Side-chain swaps in a minibinder against an alphaproteobacterial peroxidase

The binder covers a surface of the peroxidase formed by a stretch near the N-terminus, an internal helix rich in aromatic residues, and the loop and helices near the C-terminus. This surface mixes hydrophobic patches with acidic and basic side chains. All structures and changes in binding described here are computed predictions, not laboratory measurements.

Target sequence: MGNFSGIAADSGLTHVLSSFPQNSEQLLRLLDRIMCSGGALTRGEREAIAAHVSGLNGVAYCVHFHSLFSEVFCGPVAATQDRIRPLLDYADALHEEEAEGISQAFEAATSAGWSDAALYEVVEVCGMFSFINTIVRAAGLAEPDQKPDPQPTAEELEGSYAAMAKVVRGT

Starting binder sequence: MTEAQKANIEFVKKFKKRAKELLEEAKKKNGDGSDSDDTLTEAQVRGALAIVLWSMPDVRERFR

Computed backbone of the complex, before any changes:
């Protein structure tokens, strides 16, 4: 079966990135900045957008993890997605790649009160997770069969992408 | 045990070892010149391991 050596459906993204380490630290550090740095959107909102764009791209592995992370930081992912609906409509428009639709969704989000900065953060999340989704799809990673029990705490997930970058750096 | 399962196990062993090294480096520095770029906290180690193990359900039981 045509796949990367040592990687199977039940391998994880961190294993893939550790196996091909040339840019993996830099990727994880950029991911940390996009998802975790202070800005217009919270970590939980950014994770909910990541789950949404992963669903648009059909990558159940990423929907699983980013829905979990959103729940840890700001409660049920569906409730968060309902609250940020204009931002998700903008992500939909970016996914469809039609210029007039993108412009119309931008205007609808700003009319609903979202700043240019918030919309730019949506762009960064969508682009980053399209890259991550491509890696996951290429590696054939399947959605895990269950959620962790106990659920990781916000403290444990705080800086988690940077922590993974630090560990990958030494591989 | 499949070759993929062996590879997953070996990856988790390497990951844990590297994470513990970063934690031990923090302890050796006594926290006085904190070098957060090259070290992990206890919470970060727990979080990183939780994420790694939950992505590998067939391996997870070995590292409880």

The binder has 64 residues and three helices. Its first helix lies against target Thr14, His15 and Val167, and the long loop that follows meets target Lys166 and Arg169. Its second helix runs from target Glu155 and Glu156 toward Phe65 and Phe69, and its third lies near target Gln146. Each mutant is made from, and compared with, the working design, meaning the best design so far.

Mutant 1. Arg46Lys, in the binder's second helix, has a neutral predicted effect. Arginine lies against target Glu156 and forms a salt bridge with it, and lysine does both as well. Either long, positively charged side chain appears to suit this acidic spot. The starting binder remains the working design.

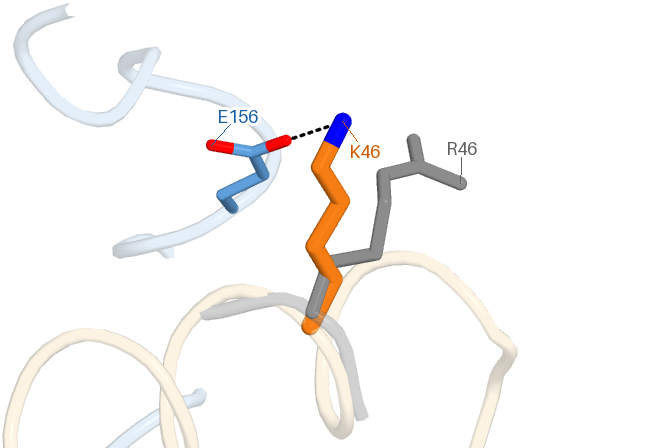
Arg46Lys beside target Glu156, with the old side chain in gray, the new one in orange and target residues in blue. These views use one predicted model apiece and draw its polar contacts as dashes; the text follows the consensus of the predictions, so the two can differ.

Mutant 2. The predicted effect of Ala7Pro, early in the first helix, is also neutral. Proline rests on target Gly6 as alanine does. Binder Asn8 loses its hydrogen bond to target His15, while binder Asp37 gains a backbone hydrogen bond to target Lys166. Proline may be tolerated because it disturbs a helix least near the start. The swap is not kept.

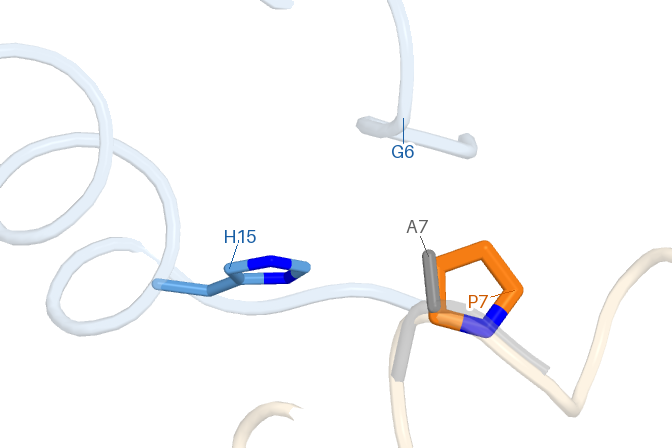
Ala7Pro with target Gly6 and His15.

Mutant 3. For Ala43Val, near the start of the second helix, the predicted effect is positive. Alanine contacts only target Glu155, whereas valine also reaches Glu156, plausibly covering the nonpolar stems of both glutamates. Binder Asp37 also gains a salt bridge with target Arg29 and a backbone hydrogen bond to target Arg169, so the benefit may not be wholly local. This mutant becomes the working design.

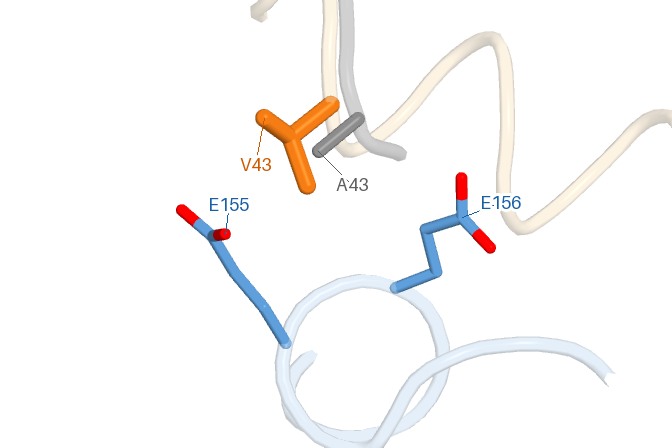
Ala43Val with target Glu155 and Glu156.

Mutant 4. Ser55Met, at the end of the second helix, has a negative predicted effect. Methionine retains serine's contact with target Phe65 and adds Gly12. Farther away, however, binder Asp37 loses its new bonds, binder Leu22 leaves target Val167, and binder Arg18 approaches the like-charged target Arg169. The long side chain may be too large for this site and shift the binder. Ser55 stays.

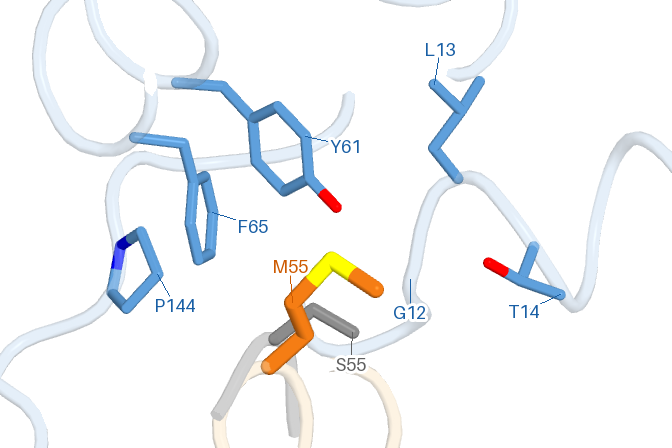
Ser55Met with target Gly12, Tyr61, Phe65 and Pro144.

Mutant 5. With Arg46Tyr in the second helix, the predicted effect is strongly negative. The salt bridge and packing with target Glu156 disappear, and tyrosine finds no stable partner. Binder Asp37 again loses its bonds, although binder Asp38 takes over the pairing with target Arg29. Since lysine is tolerated here, the likely requirement is a positive charge on a flexible chain. Arg46 is retained.

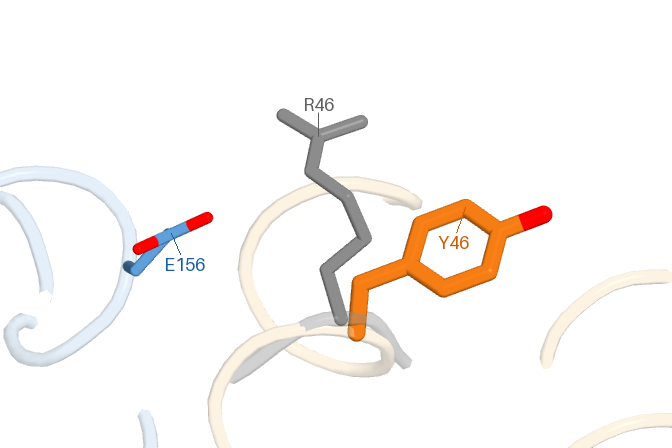
Arg46Tyr beside target Glu156.

Mutant 6. Ala4Ser in the first helix and Ser55Ala in the second together have a positive predicted effect. Ala4 only grazes target Ala8, whereas Ser4 hydrogen-bonds to target Asp10, and binder Asn8 gives up hydrogen bonds to target Asp10 and Ser11. Ala55 trades serine's packing against target Phe65 for light contact with a site that includes Gly12, Tyr61, Phe65 and Pro144. The new hydroxyl could help, as could a smaller residue in a close space, but neither swap is tested alone. Both enter the working design.

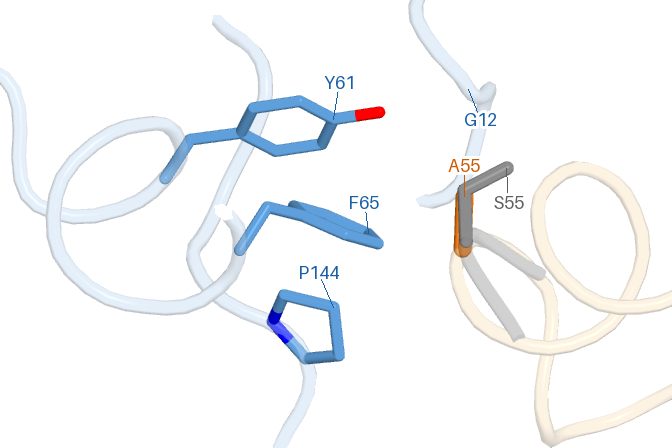
Ser55Ala with target Gly12, Tyr61, Phe65 and Pro144.

Mutant 7. The predicted effect of Ala19Val, in the first helix, is strongly negative. Alanine just brushes target Val167, and valine makes no lasting target contact. Binder Phe15 comes away from target Thr14, binder Arg18 leaves target Val167, and binder Ser4 loses its bond to target Asp10, which binder Asn8 regains. Valine's branching, generally less favorable in helices, may alter how this helix sits. Ala19 is retained.

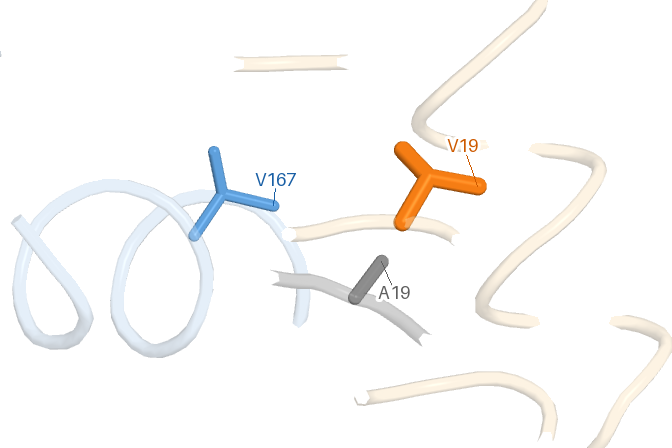
Ala19Val near target Val167.

Mutant 8. Asp58Glu, in the third helix, is neutral in its predicted effect. Both side chains place a negative charge near target Asp10, so the extra length presumably leaves any repulsion in place. Binder Asn8 recovers a hydrogen bond to target Ser11 without evident benefit. The working design is unchanged.

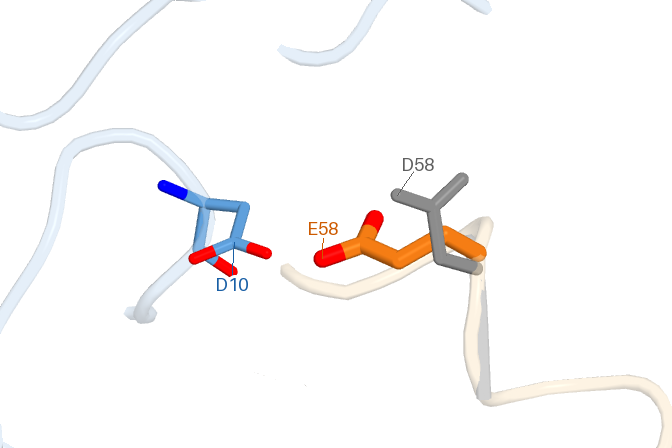
Asp58Glu near target Asp10.

Mutant 9. For Ile51Leu, in the second helix, the predicted effect is neutral. Isoleucine sits against the hydrophobic cluster of target Phe69, Leu157 and Met164, and leucine keeps these contacts while adding Ser160. The cluster seems to accept either shape of an aliphatic side chain this size. Ile51 stays.

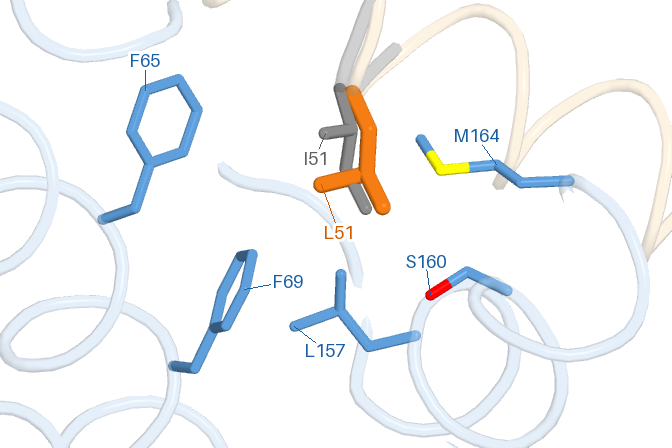
Ile51Leu with target Phe69, Leu157, Ser160 and Met164.

Mutant 10. Arg46Lys, now made in the updated working design, again has a neutral predicted effect. Lysine preserves the packing and salt bridge with target Glu156, and binder Trp54 picks up a contact with target Lys147. This supports the inference that the charge matters more than the group carrying it. The swap is not adopted.

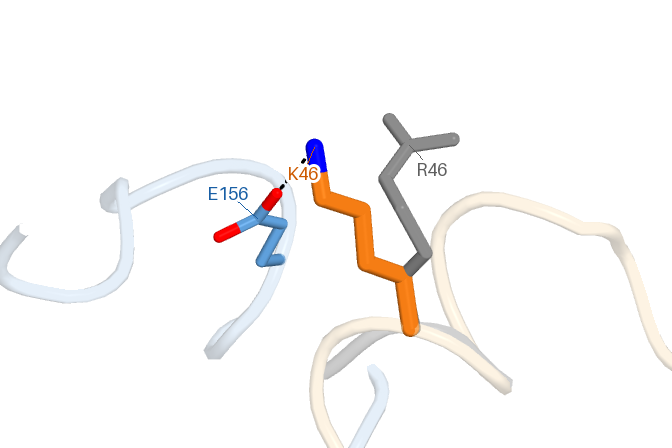
Arg46Lys beside target Glu156.

Mutant 11. Ala7Leu in the first helix is combined with Asp38Glu in the long loop, and the predicted effect is neutral. Leucine rests on target Gly6, where alanine only skims His15. Asp38 has a salt bridge with target Arg29 and a backbone hydrogen bond to target Lys166, but glutamate keeps neither and only grazes Arg169. The swaps may offset each other, or both may matter little. Neither is kept.

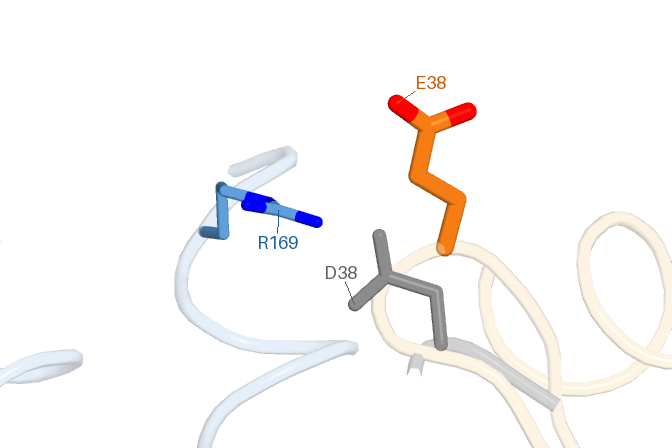
Asp38Glu near target Arg169, with the old binder laid onto the new pose.

Mutant 12. Arg18His, in the first helix, gives a neutral predicted effect. Arginine lies across target Val167 and Gly170. The shorter histidine loses Gly170 but stays against Val167 and hydrogen-bonds to its backbone. The exchange appears even, suggesting that a full positive charge is unnecessary here. Arg18 remains.

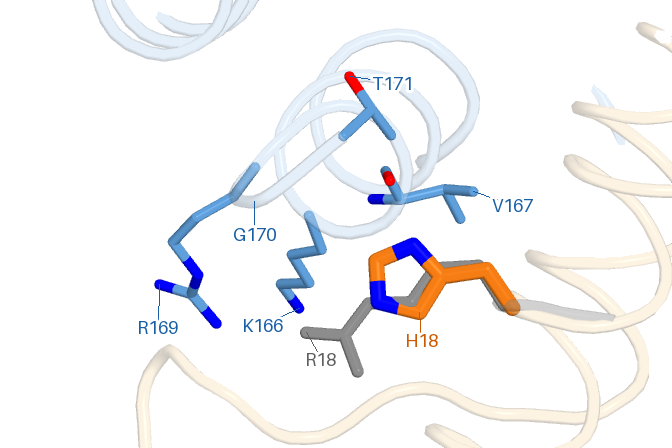
Arg18His with target Val167 and Gly170.

Mutant 13. Asp38Glu in the long loop, paired with Met56Asp just after the second helix, has a strongly negative predicted effect. In the working design, Asp38 bonds to target Arg29 and Lys166, and Met56 lies against target His15. The mutant cannot be placed reliably on the target, so its contacts are unknown. Glu38 is tolerated in mutant 11, which casts suspicion on Asp56, a charge replacing a hydrophobic contact, but that swap is not tested alone. Both are dropped.

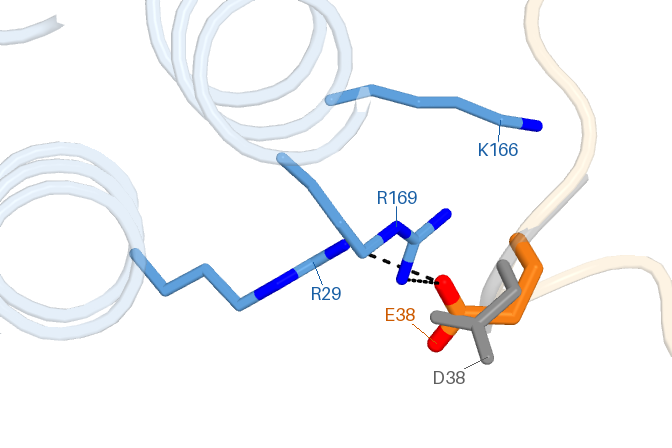
Asp38Glu with target Arg29, Lys166 and Arg169.

Mutant 14. The predicted effect of Trp54Tyr in the second helix with Asp58Asn in the third is neutral. Like tryptophan, tyrosine hydrogen-bonds to target His64 and contacts His64, Phe65, Leu68 and Pro148, but it exchanges Phe69 for Lys147. Asparagine replaces the like-charge approach to target Asp10 with a hydrogen bond, while binder Arg60 loses its hydrogen bond to target Gln146. Gains and losses may cancel, and the working design stands.

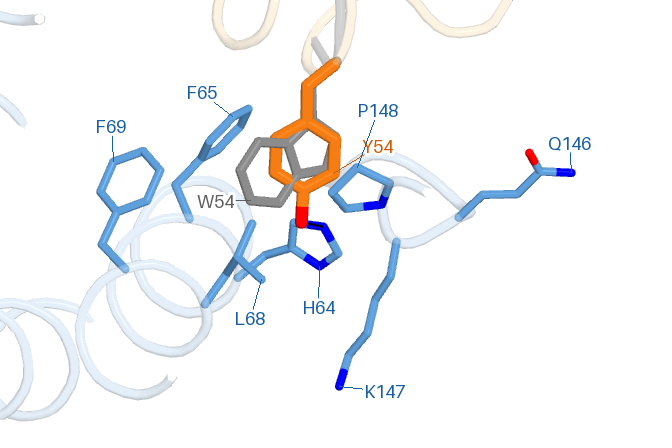
Trp54Tyr with target His64, Phe65, Leu68, Phe69, Lys147 and Pro148.

Mutant 15. Ala48Val, midway along the second helix, has a positive predicted effect. Alanine touches target Met164 alone, while valine spans Ala163 and Met164. Binder Phe15 and Val52 also come into contact with target Met164. The added methyl groups probably fill spare room and tighten the hydrophobic packing around that methionine. This mutant becomes the working design.

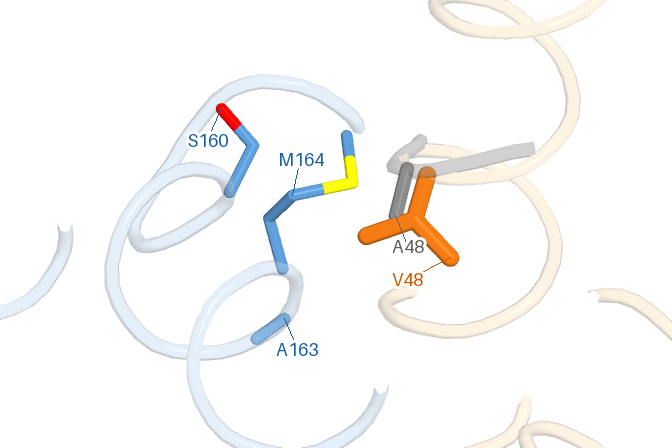
Ala48Val with target Ser160, Ala163 and Met164.

Mutant 16. For Ser36Asp in the long loop and Gln44Glu in the second helix, the joint predicted effect is neutral. Residue 36 keeps its backbone hydrogen bond to target Lys166, and residue 44 still rests on target Ala163. Neither added charge forms a salt bridge, and the existing contacts seem not to depend on the side-chain tips. Neither swap is carried forward.

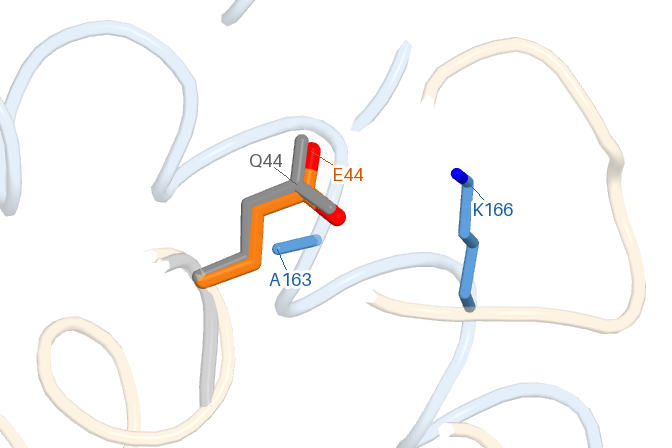
Gln44Glu with target Ala163 and Lys166.

Mutant 17. With Phe15Pro, in the middle of the first helix, the predicted effect is strongly negative. Phenylalanine bridges target Thr14, Met164 and Val167, whereas the proline mutant has no dependable modelled position on the target. Proline removes the large hydrophobic ring and is likely to distort the helix, and either could explain the result. Phe15 is retained.

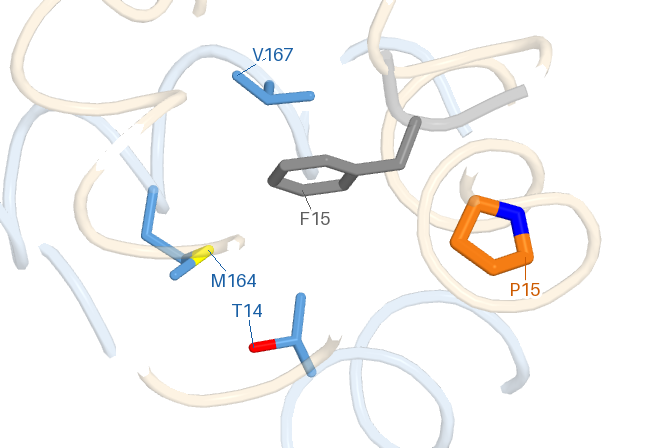
Phe15Pro with target Thr14, Met164 and Val167, with the mutant laid onto the earlier design's pose.

Mutant 18. Trp54Tyr, this time alone, has a neutral predicted effect. At this site in the second helix, tyrosine keeps target Phe65, Leu68 and Pro148 and adds Lys147, but loses Phe69 and both the packing and the hydrogen bond with His64. A smaller aromatic ring thus seems sufficient, and that hydrogen bond dispensable. Trp54 stays.

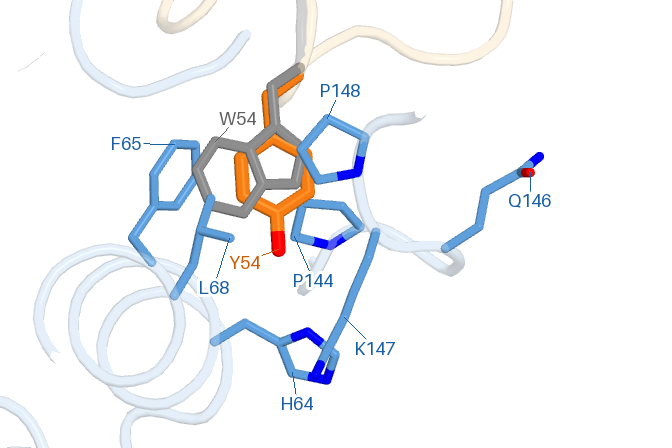
Trp54Tyr with target His64, Phe65, Leu68, Lys147 and Pro148.

Mutant 19. The predicted effect of Met56Phe, in the turn after the second helix, is strongly negative. Methionine lies against target Ser11 and His15, while phenylalanine keeps Ser11 but exchanges His15 for Gly12. New contacts from binder Asn8 to target Asp10 and binder Ala50 to target Pro152 do not compensate. The rigid ring may fit poorly where a flexible chain can settle, although the contacts alone do not explain so large a loss. Met56 is retained.

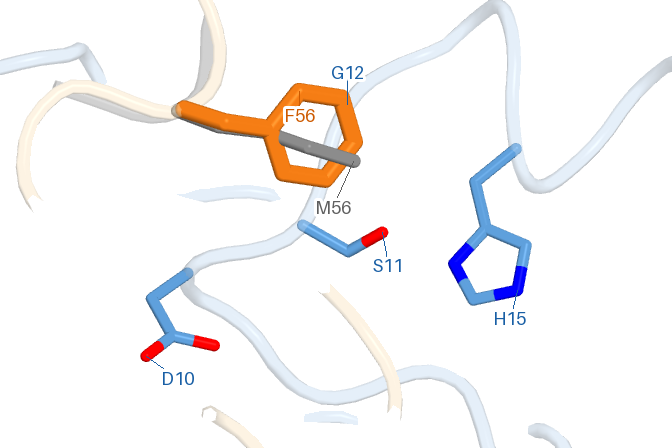
Met56Phe with target Ser11, Gly12 and His15.

The best design overall is mutant 15, which carries Ala4Ser, Ala43Val, Ser55Ala and Ala48Val. Its predicted binding is much better than that of the starting binder, and its interface is modelled with confidence.

Final binder sequence: MTESQKANIEFVKKFKKRAKELLEEAKKKNGDGSDSDDTLTEVQVRGVLAIVLWAMPDVRERFR

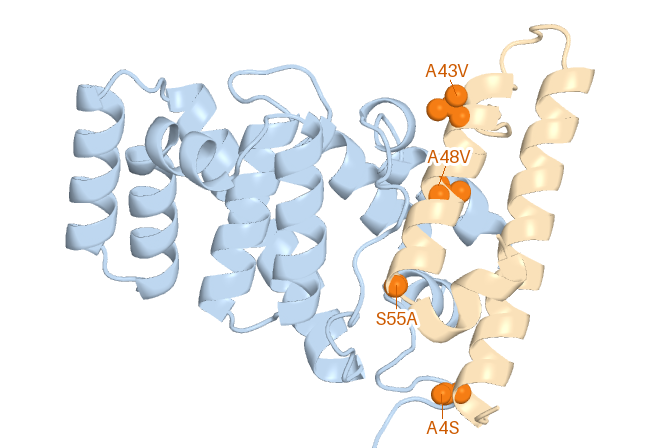
The final complex, with the target in pale blue, the binder in pale orange and the side chains that differ from the start as orange spheres.

On this target, the predictions favor close hydrophobic packing around Met164, supplied by binder Phe15, Val48, Val52 and either isoleucine or leucine at position 51. They favor tryptophan or tyrosine at binder position 54 against target Phe65, Leu68 and Pro148, and methionine at 56 against target His15. Target Glu155 and Glu156 are best met by valine at binder position 43 and arginine or lysine at 46. Small residues are preferred at binder positions 19 and 55, with Ala55 supported only in combination with Ser4, which hydrogen-bonds to target Asp10. The binder's acidic loop pairs with target Arg29 and Arg169, although this loop and positions 7, 18, 44 and 58 tolerate the swaps tried in otherwise neutral mutants.

The predictions argue against proline at binder position 15, valine at 19, tyrosine at 46, methionine at 55, and phenylalanine or probably aspartate at 56. They favor modest added bulk where the second helix has room for it, with the positive charge facing target Glu156 left in place.